Student: How does a binder grip a surface where arginines crowd around a few nonpolar side chains? That is the problem posed by this WYL domain-containing protein from Bacillales.

Target: MNGLLKRSLESGEILEMIYLSNKNQLSQRKIKVVDISSNTFRAYCFTRRQPRIFRISNVLSIGPERKKFWEGAAG

Starting nanobody: QLQLVESGGGLVQAGGSLRLSCTASGSAYYMGWFRQGPGKEREFVAVIYISGGGTYYVDSVKGRFTISRDNAKNTLYLQMNSLKSEDTAVYYCAAAEGADSDFGYWGKGTRVTVSS

Computed backbone of the complex, before any changes:
């Protein structure tokens, strides 16, 4: 995971992520990483059209953007 | 309840400058500016992260707009230089109280009109 986050930070590569919030809400997000800390990272979320801080421990899955295989509501 | 009050909007000629302010009633993990132009959806403009002071901007305003914060006054600023007609919008201050949160608190907005 840390290598994917670093690559997005350095190149602007868009990632697709399944994220479980502290309120136990699952979401699918397209993101671009803007900064990485030890426990968190900052990203622009294209799905919600806003920047956000994410907890690394709350990421369930993450990978490079693929063809649109995911179905989810825009936030 | 976190309350946000924007001010500083107005009419300005293209090429001019304007500074927006947003006073917050409490602490936030990050704060930002969004805008909504006529007939358009609200869009992200700029964010500042309270811890560390990092910033991020939408590409269309990079180099022209500067987001900053005065911690002593609990006030967020947006310095807008080299204004263009496409910057005409209602500008909204927004805040996220928690690290694991989307923006959840919004001001009423302040209108900026850029005339040519």
């Amino acid at each position: 995971m840390n290598g994917l986050l670093k690559r997005s930070l350095e190149s602007g590569e868009i990632l697709e992520m399944i994220y479980l919030s502290n309120k136990n809400q699952l979401s699918q997000r397209k993101i671009k990483v803007v900064d990485i800390s030890s426990n968190t990272f900052r990203a622009y979320c294209f799905t919600r059209r806003q920047p956000r801080i994410f907890r690394i421990s709350n990421v369930l899955s993450i990978g490079p953007e693929r063809k649109k295989f995911w179905e989810g509501a825009a936030g | 309840q976190l309350q946000l009050v924007e001010s500083g909007g107005g009419l300005v000629q293209a090429g001019g400058s304007l500074r927006l302010s947003c006073t917050a009633s409490g602490s936030a993990y990050y704060m930002g500016w969004f805008r909504q132009g006529p007939g358009k959806e609200r869009e992200f403009v700029a964010v500042i992260y309270i811890s560390g002071g990092g910033t991020y901007y939408v590409d269309s305003v990079k180099g022209r707009f500067t987001i900053s914060r005065d911690n002593a006054k609990n006030t967020l600023y947006l310095q807008m230089n080299s204004l263009k007609s496409e910057d005409t919008a209602v500008y909204y201050c927004a805040a996220a109280e928690g690290a694991d949160s989307d923006f959840g608190y919004w001001g009423k907005g302040t209108r900026v009109t850029v005339s040519s």

Tutor: All the structures and binding effects here are computed, not measured. Numbering is sequential along each chain and follows no antibody scheme. Each step alters the parent, meaning the best binder so far.

Student: With G54Y, does the binder become less sticky?

Tutor: Yes, far less sticky, by prediction. Binder Gly54 only grazes target Arg42, and the variant has no reliable pose. Perhaps the loop needs glycine's flexibility or small size.

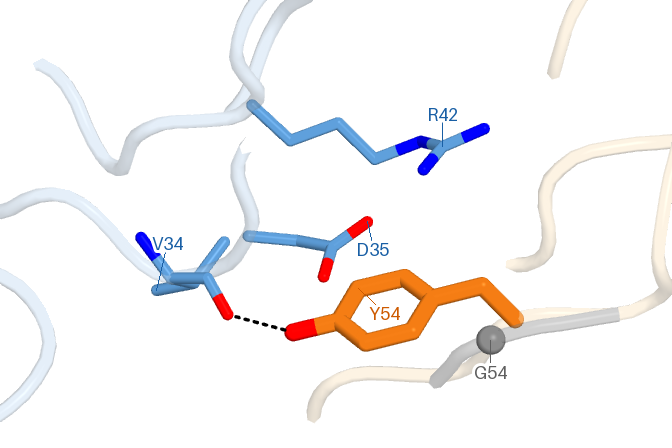
G54Y near target Val34, Asp35 and Arg42, with the old residue gray, the new orange and the target blue. Only one of the repeated predictions is pictured each time, with dashes for its possible hydrogen bonds; the discussion ignores those that don't recur across predictions.

Student: How does S101W+D102S affect the bound state?

Tutor: The modelled bound state is greatly destabilised. Binder Ser101 hardly meets the target, but Asp102 forms salt bridges with target Arg29, Arg48 and Arg52. Losing that charge is a plausible cause, though the bulky tryptophan may contribute.

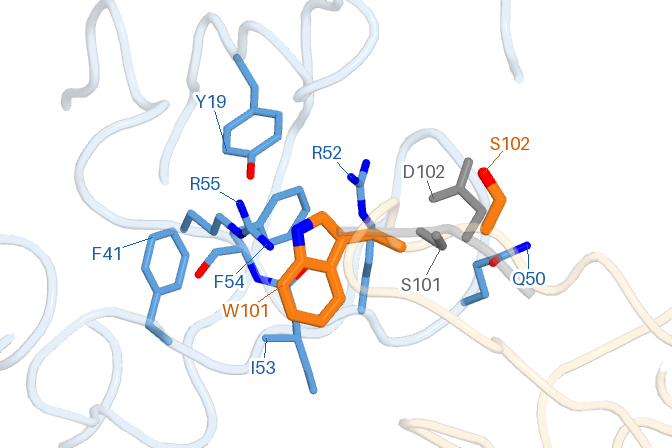
S101W+D102S laid onto the parent's pose, near target Tyr19, Gln50 and Arg52.

Student: Is V47Y neutral for binding?

Tutor: No, it's predicted to be very detrimental. Binder Val47 rests against target Pro51, where a large aromatic ring probably lacks room.

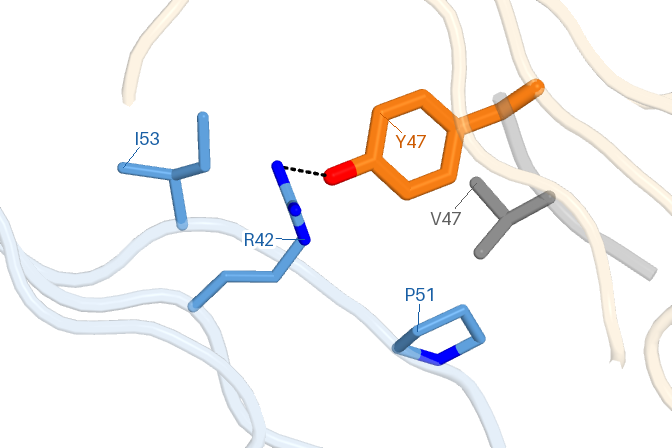
V47Y beside target Arg42, Pro51 and Ile53.

Student: Tell me plainly whether Y30F helps or harms.

Tutor: It harms predicted binding badly. Binder Tyr30 lies against target Arg52 and Ile53. Phenylalanine keeps the ring and drops only the hydroxyl, so these contacts don't explain the loss.

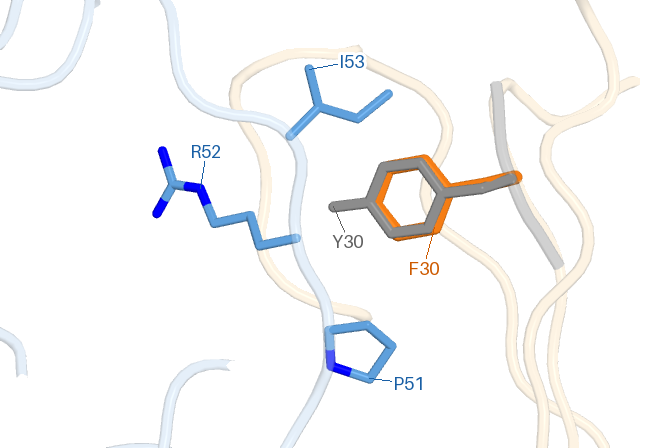
Y30F beside target Pro51, Arg52 and Ile53.

Student: Rate Y30W: helps, hurts, or neutral?

Tutor: It hurts greatly in the prediction, leaving no convincing pose. Tryptophan may be too wide for tyrosine's place, and evidently being aromatic is not enough here.

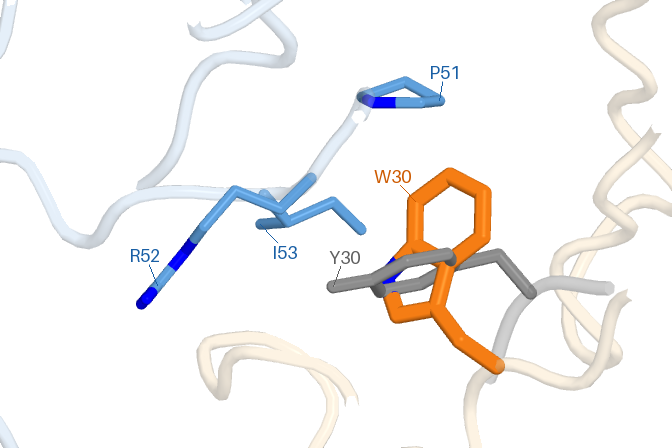
Y30W beside target Pro51, Arg52 and Ile53.

Student: Does Y56T make the binder less sticky?

Tutor: Yes, it's expected to be less sticky, though the drop is milder than the earlier ones. Binder Tyr56 hydrogen-bonds to target Lys32 and leans on Val34. Threonine has a hydroxyl too, but probably lacks the reach.

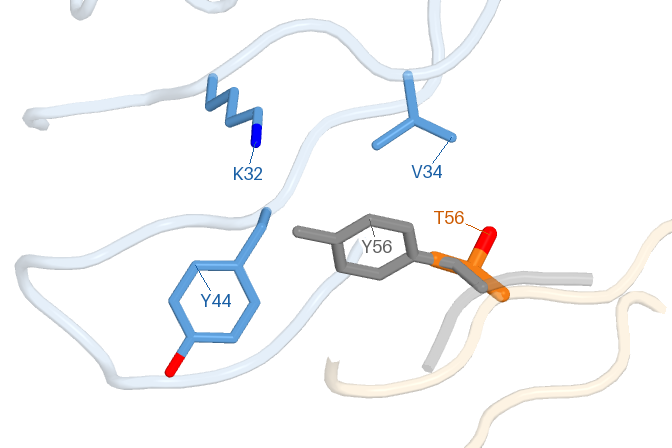
Y56T near target Lys32, Val34 and Tyr44.

Student: What is the impact of Y49W+D100A on the bound state?

Tutor: It is strongly destabilised in the model. Binder Tyr49 sits against target Arg42 and Ile53. Binder Asp100 hydrogen-bonds to target Tyr19 and the Asn22 backbone, and pairs with the charge of Arg52. Either substitution could be responsible.

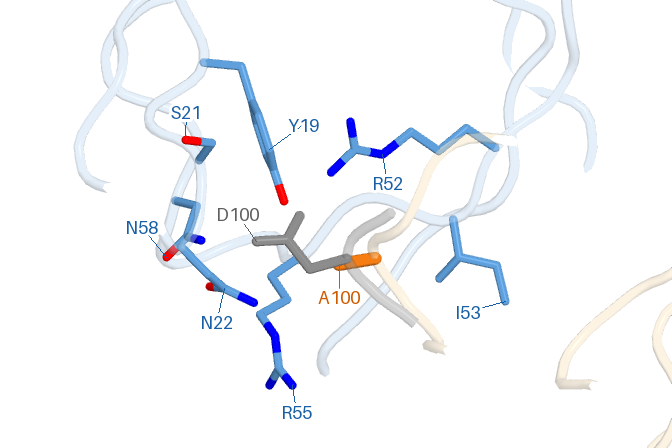
The D100A part of this step, near target Tyr19, Asn22 and Arg52.

Student: Is D102I a neutral change?

Tutor: No, it's computed to be detrimental. Isoleucine cannot replace the salt bridges of binder Asp102, so the target's arginine cluster presumably goes without a countercharge.

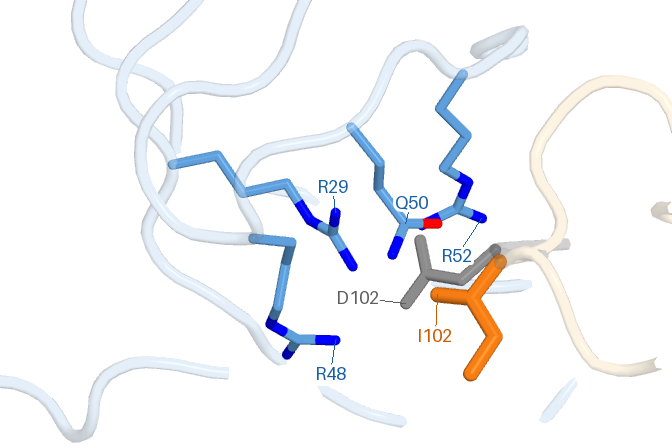
D102I laid onto the parent's pose, among target Arg29, Arg48, Gln50 and Arg52.

Student: Does S101T+F103Y help or harm?

Tutor: It harms modelled binding severely. Binder Phe103 nestles against target Gln50 and Pro51, with a backbone hydrogen bond to Gln50. An added hydroxyl might fit poorly there, or the branched threonine might distort the loop; this step can't separate them.

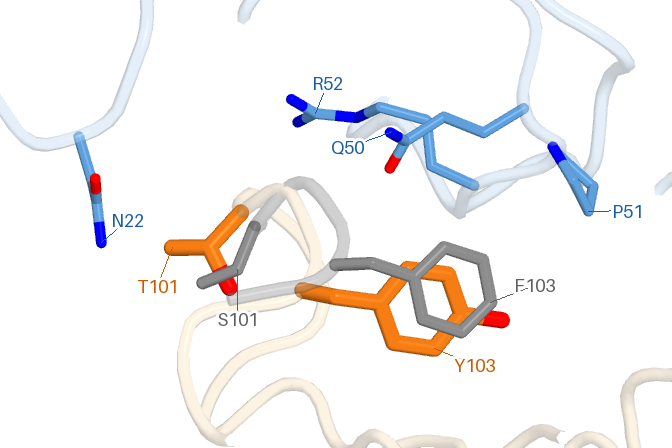
S101T+F103Y near target Asn22, Gln50, Pro51 and Arg52.

Student: How do you rate Y30V+D102H?

Tutor: It hurts predicted binding heavily. The binder gives up both the ring lying on target Arg52 and Ile53 and the carboxylate facing the arginines. Each position is sensitive alone, so both may contribute.

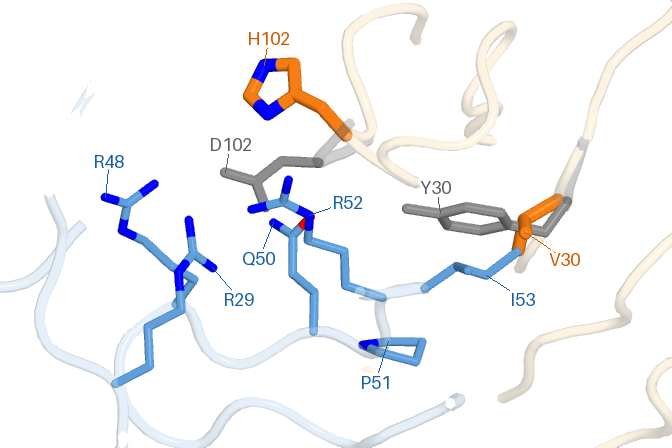
Y30V+D102H laid onto the parent's pose, near target Arg29, Arg48, Arg52 and Ile53.

Student: Is the Y49D+Y56M variant less sticky?

Tutor: Yes, much less, the prediction says. Aspartate might seem suited to target Arg42, but it removes the ring covering that residue and Ile53. Meanwhile, methionine lacks a hydroxyl for target Lys32. With no dependable pose, both explanations remain inferences.

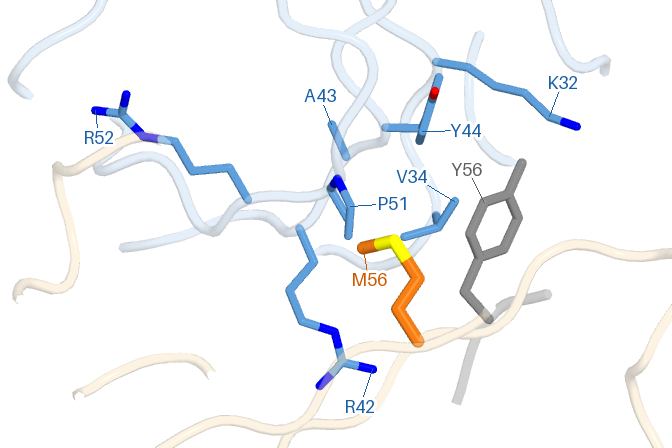
The Y56M part of this step, near target Lys32, Val34 and Tyr44.

Student: How would you characterise the effect of D100A alone?

Tutor: The computed bound state is greatly destabilised. Alanine cannot make aspartate's side-chain bonds to target Tyr19, Asn22 and Arg52. That could suffice to explain Y49W+D100A, leaving the tryptophan's own effect unknown. The starting design is still the parent.

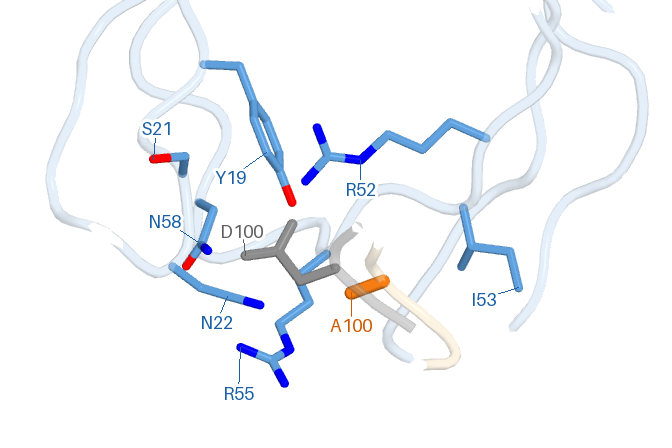
D100A among target Tyr19, Ser21, Asn22, Arg52 and Asn58.

Student: Is G52D neutral as far as binding goes?

Tutor: No, it's predicted to be highly beneficial. Binder Gly52 has no lasting contact, whereas Asp52 forms a salt bridge with target Arg42. It supplies a countercharge while binder Tyr49 stays in place, which likely explains the gain. This variant becomes the parent.

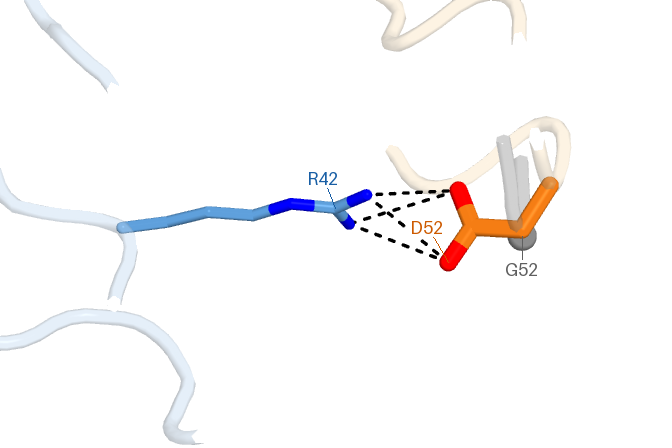
G52D beside target Arg42.

Student: Plainly, does V47L+D52G help or harm?

Tutor: It harms predicted binding greatly. Returning to glycine removes the bridge to target Arg42. Binder Leu47 still touches target Pro51, but binder Tyr30 loses target Arg52 and Ile53, and binder Phe44 loses target Tyr44. New contacts, including a hydrogen bond from binder Tyr49 to the target's Ile53 backbone, apparently don't compensate. Leucine's own share is uncertain, and the parent keeps Val47 and Asp52.

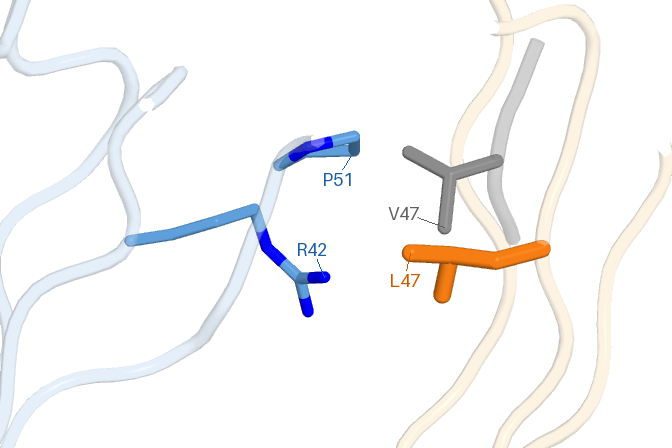
The V47L part of this step, beside target Arg42 and Pro51.

Student: Rate A99I: helps, hurts, or neutral?

Tutor: It helps, according to the model. Binder Ala99 just brushes target Ile53, while isoleucine reaches both Ile53 and Arg55. The larger side chain probably buries more nonpolar surface, which even arginine offers along its stem. Ile99 joins Asp52 in the parent.

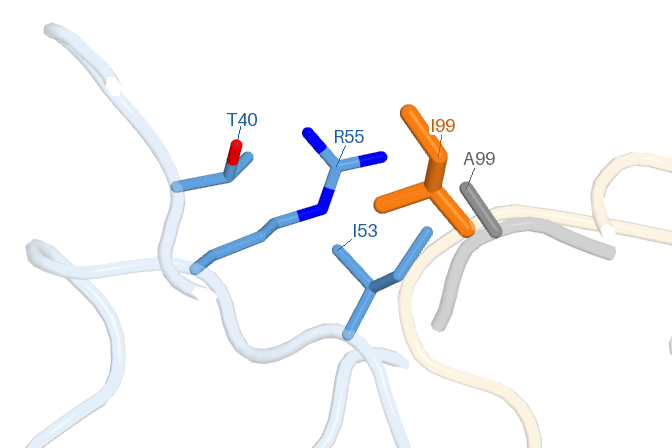
A99I near target Thr40, Ile53 and Arg55.

Student: With Y29V+F103L, does the binder become less sticky?

Tutor: No, it's predicted to become stickier. Binder Tyr29 has no stable contact, and valine only skims target Ile53. Binder Leu103 keeps phenylalanine's backbone hydrogen bond to target Gln50 and its fit against Gln50 and Pro51, while binder Asp102 stops leaning on Gln50. These contacts don't explain the gain, and neither substitution can be credited alone. Both carry forward.

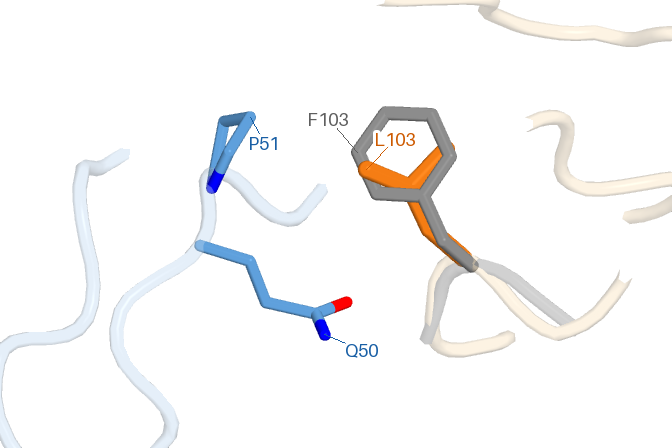
The F103L part of this step, beside target Gln50 and Pro51.

Student: Which design is best overall?

Tutor: The one carrying Y29V+G52D+A99I+F103L, whose predicted binding is far better than the start's, with a confidently modelled interface.

Final nanobody: QLQLVESGGGLVQAGGSLRLSCTASGSAVYMGWFRQGPGKEREFVAVIYISDGGTYYVDSVKGRFTISRDNAKNTLYLQMNSLKSEDTAVYYCAAAEGIDSDLGYWGKGTRVTVSS

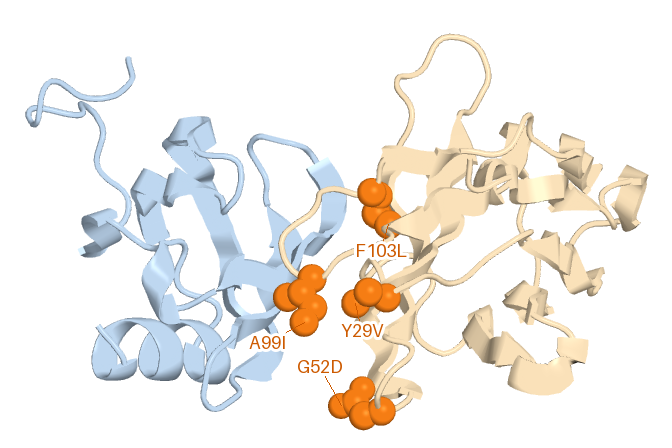
The whole final complex, with the target pale blue, the binder pale orange and side chains that differ from the start as orange spheres.

Student: So what does this target want from a binder?

Tutor: The predictions favor carboxylates placed at its arginines. Binder Asp52 meets target Arg42, and binder Asp102 meets target Arg29, Arg48 and Arg52. Binder Asp100 also bridges to target Arg52, with hydrogen bonds to Tyr19, Asn22 and, in the final complex, Asn58. From the framework, binder Glu41 pairs with target Arg49.

Between the charges, they favor closely fitted packing: binder Tyr30, Tyr49 and Ile99 around target Ile53; binder Phe44, Val47 and Leu103 around target Pro51; and binder Tyr56 across target Lys32 and Val34.

On the binder, they argue against removing those aspartates, putting tyrosine at 47 or 54, shortening Tyr56, or exchanging Tyr30 even for another aromatic residue.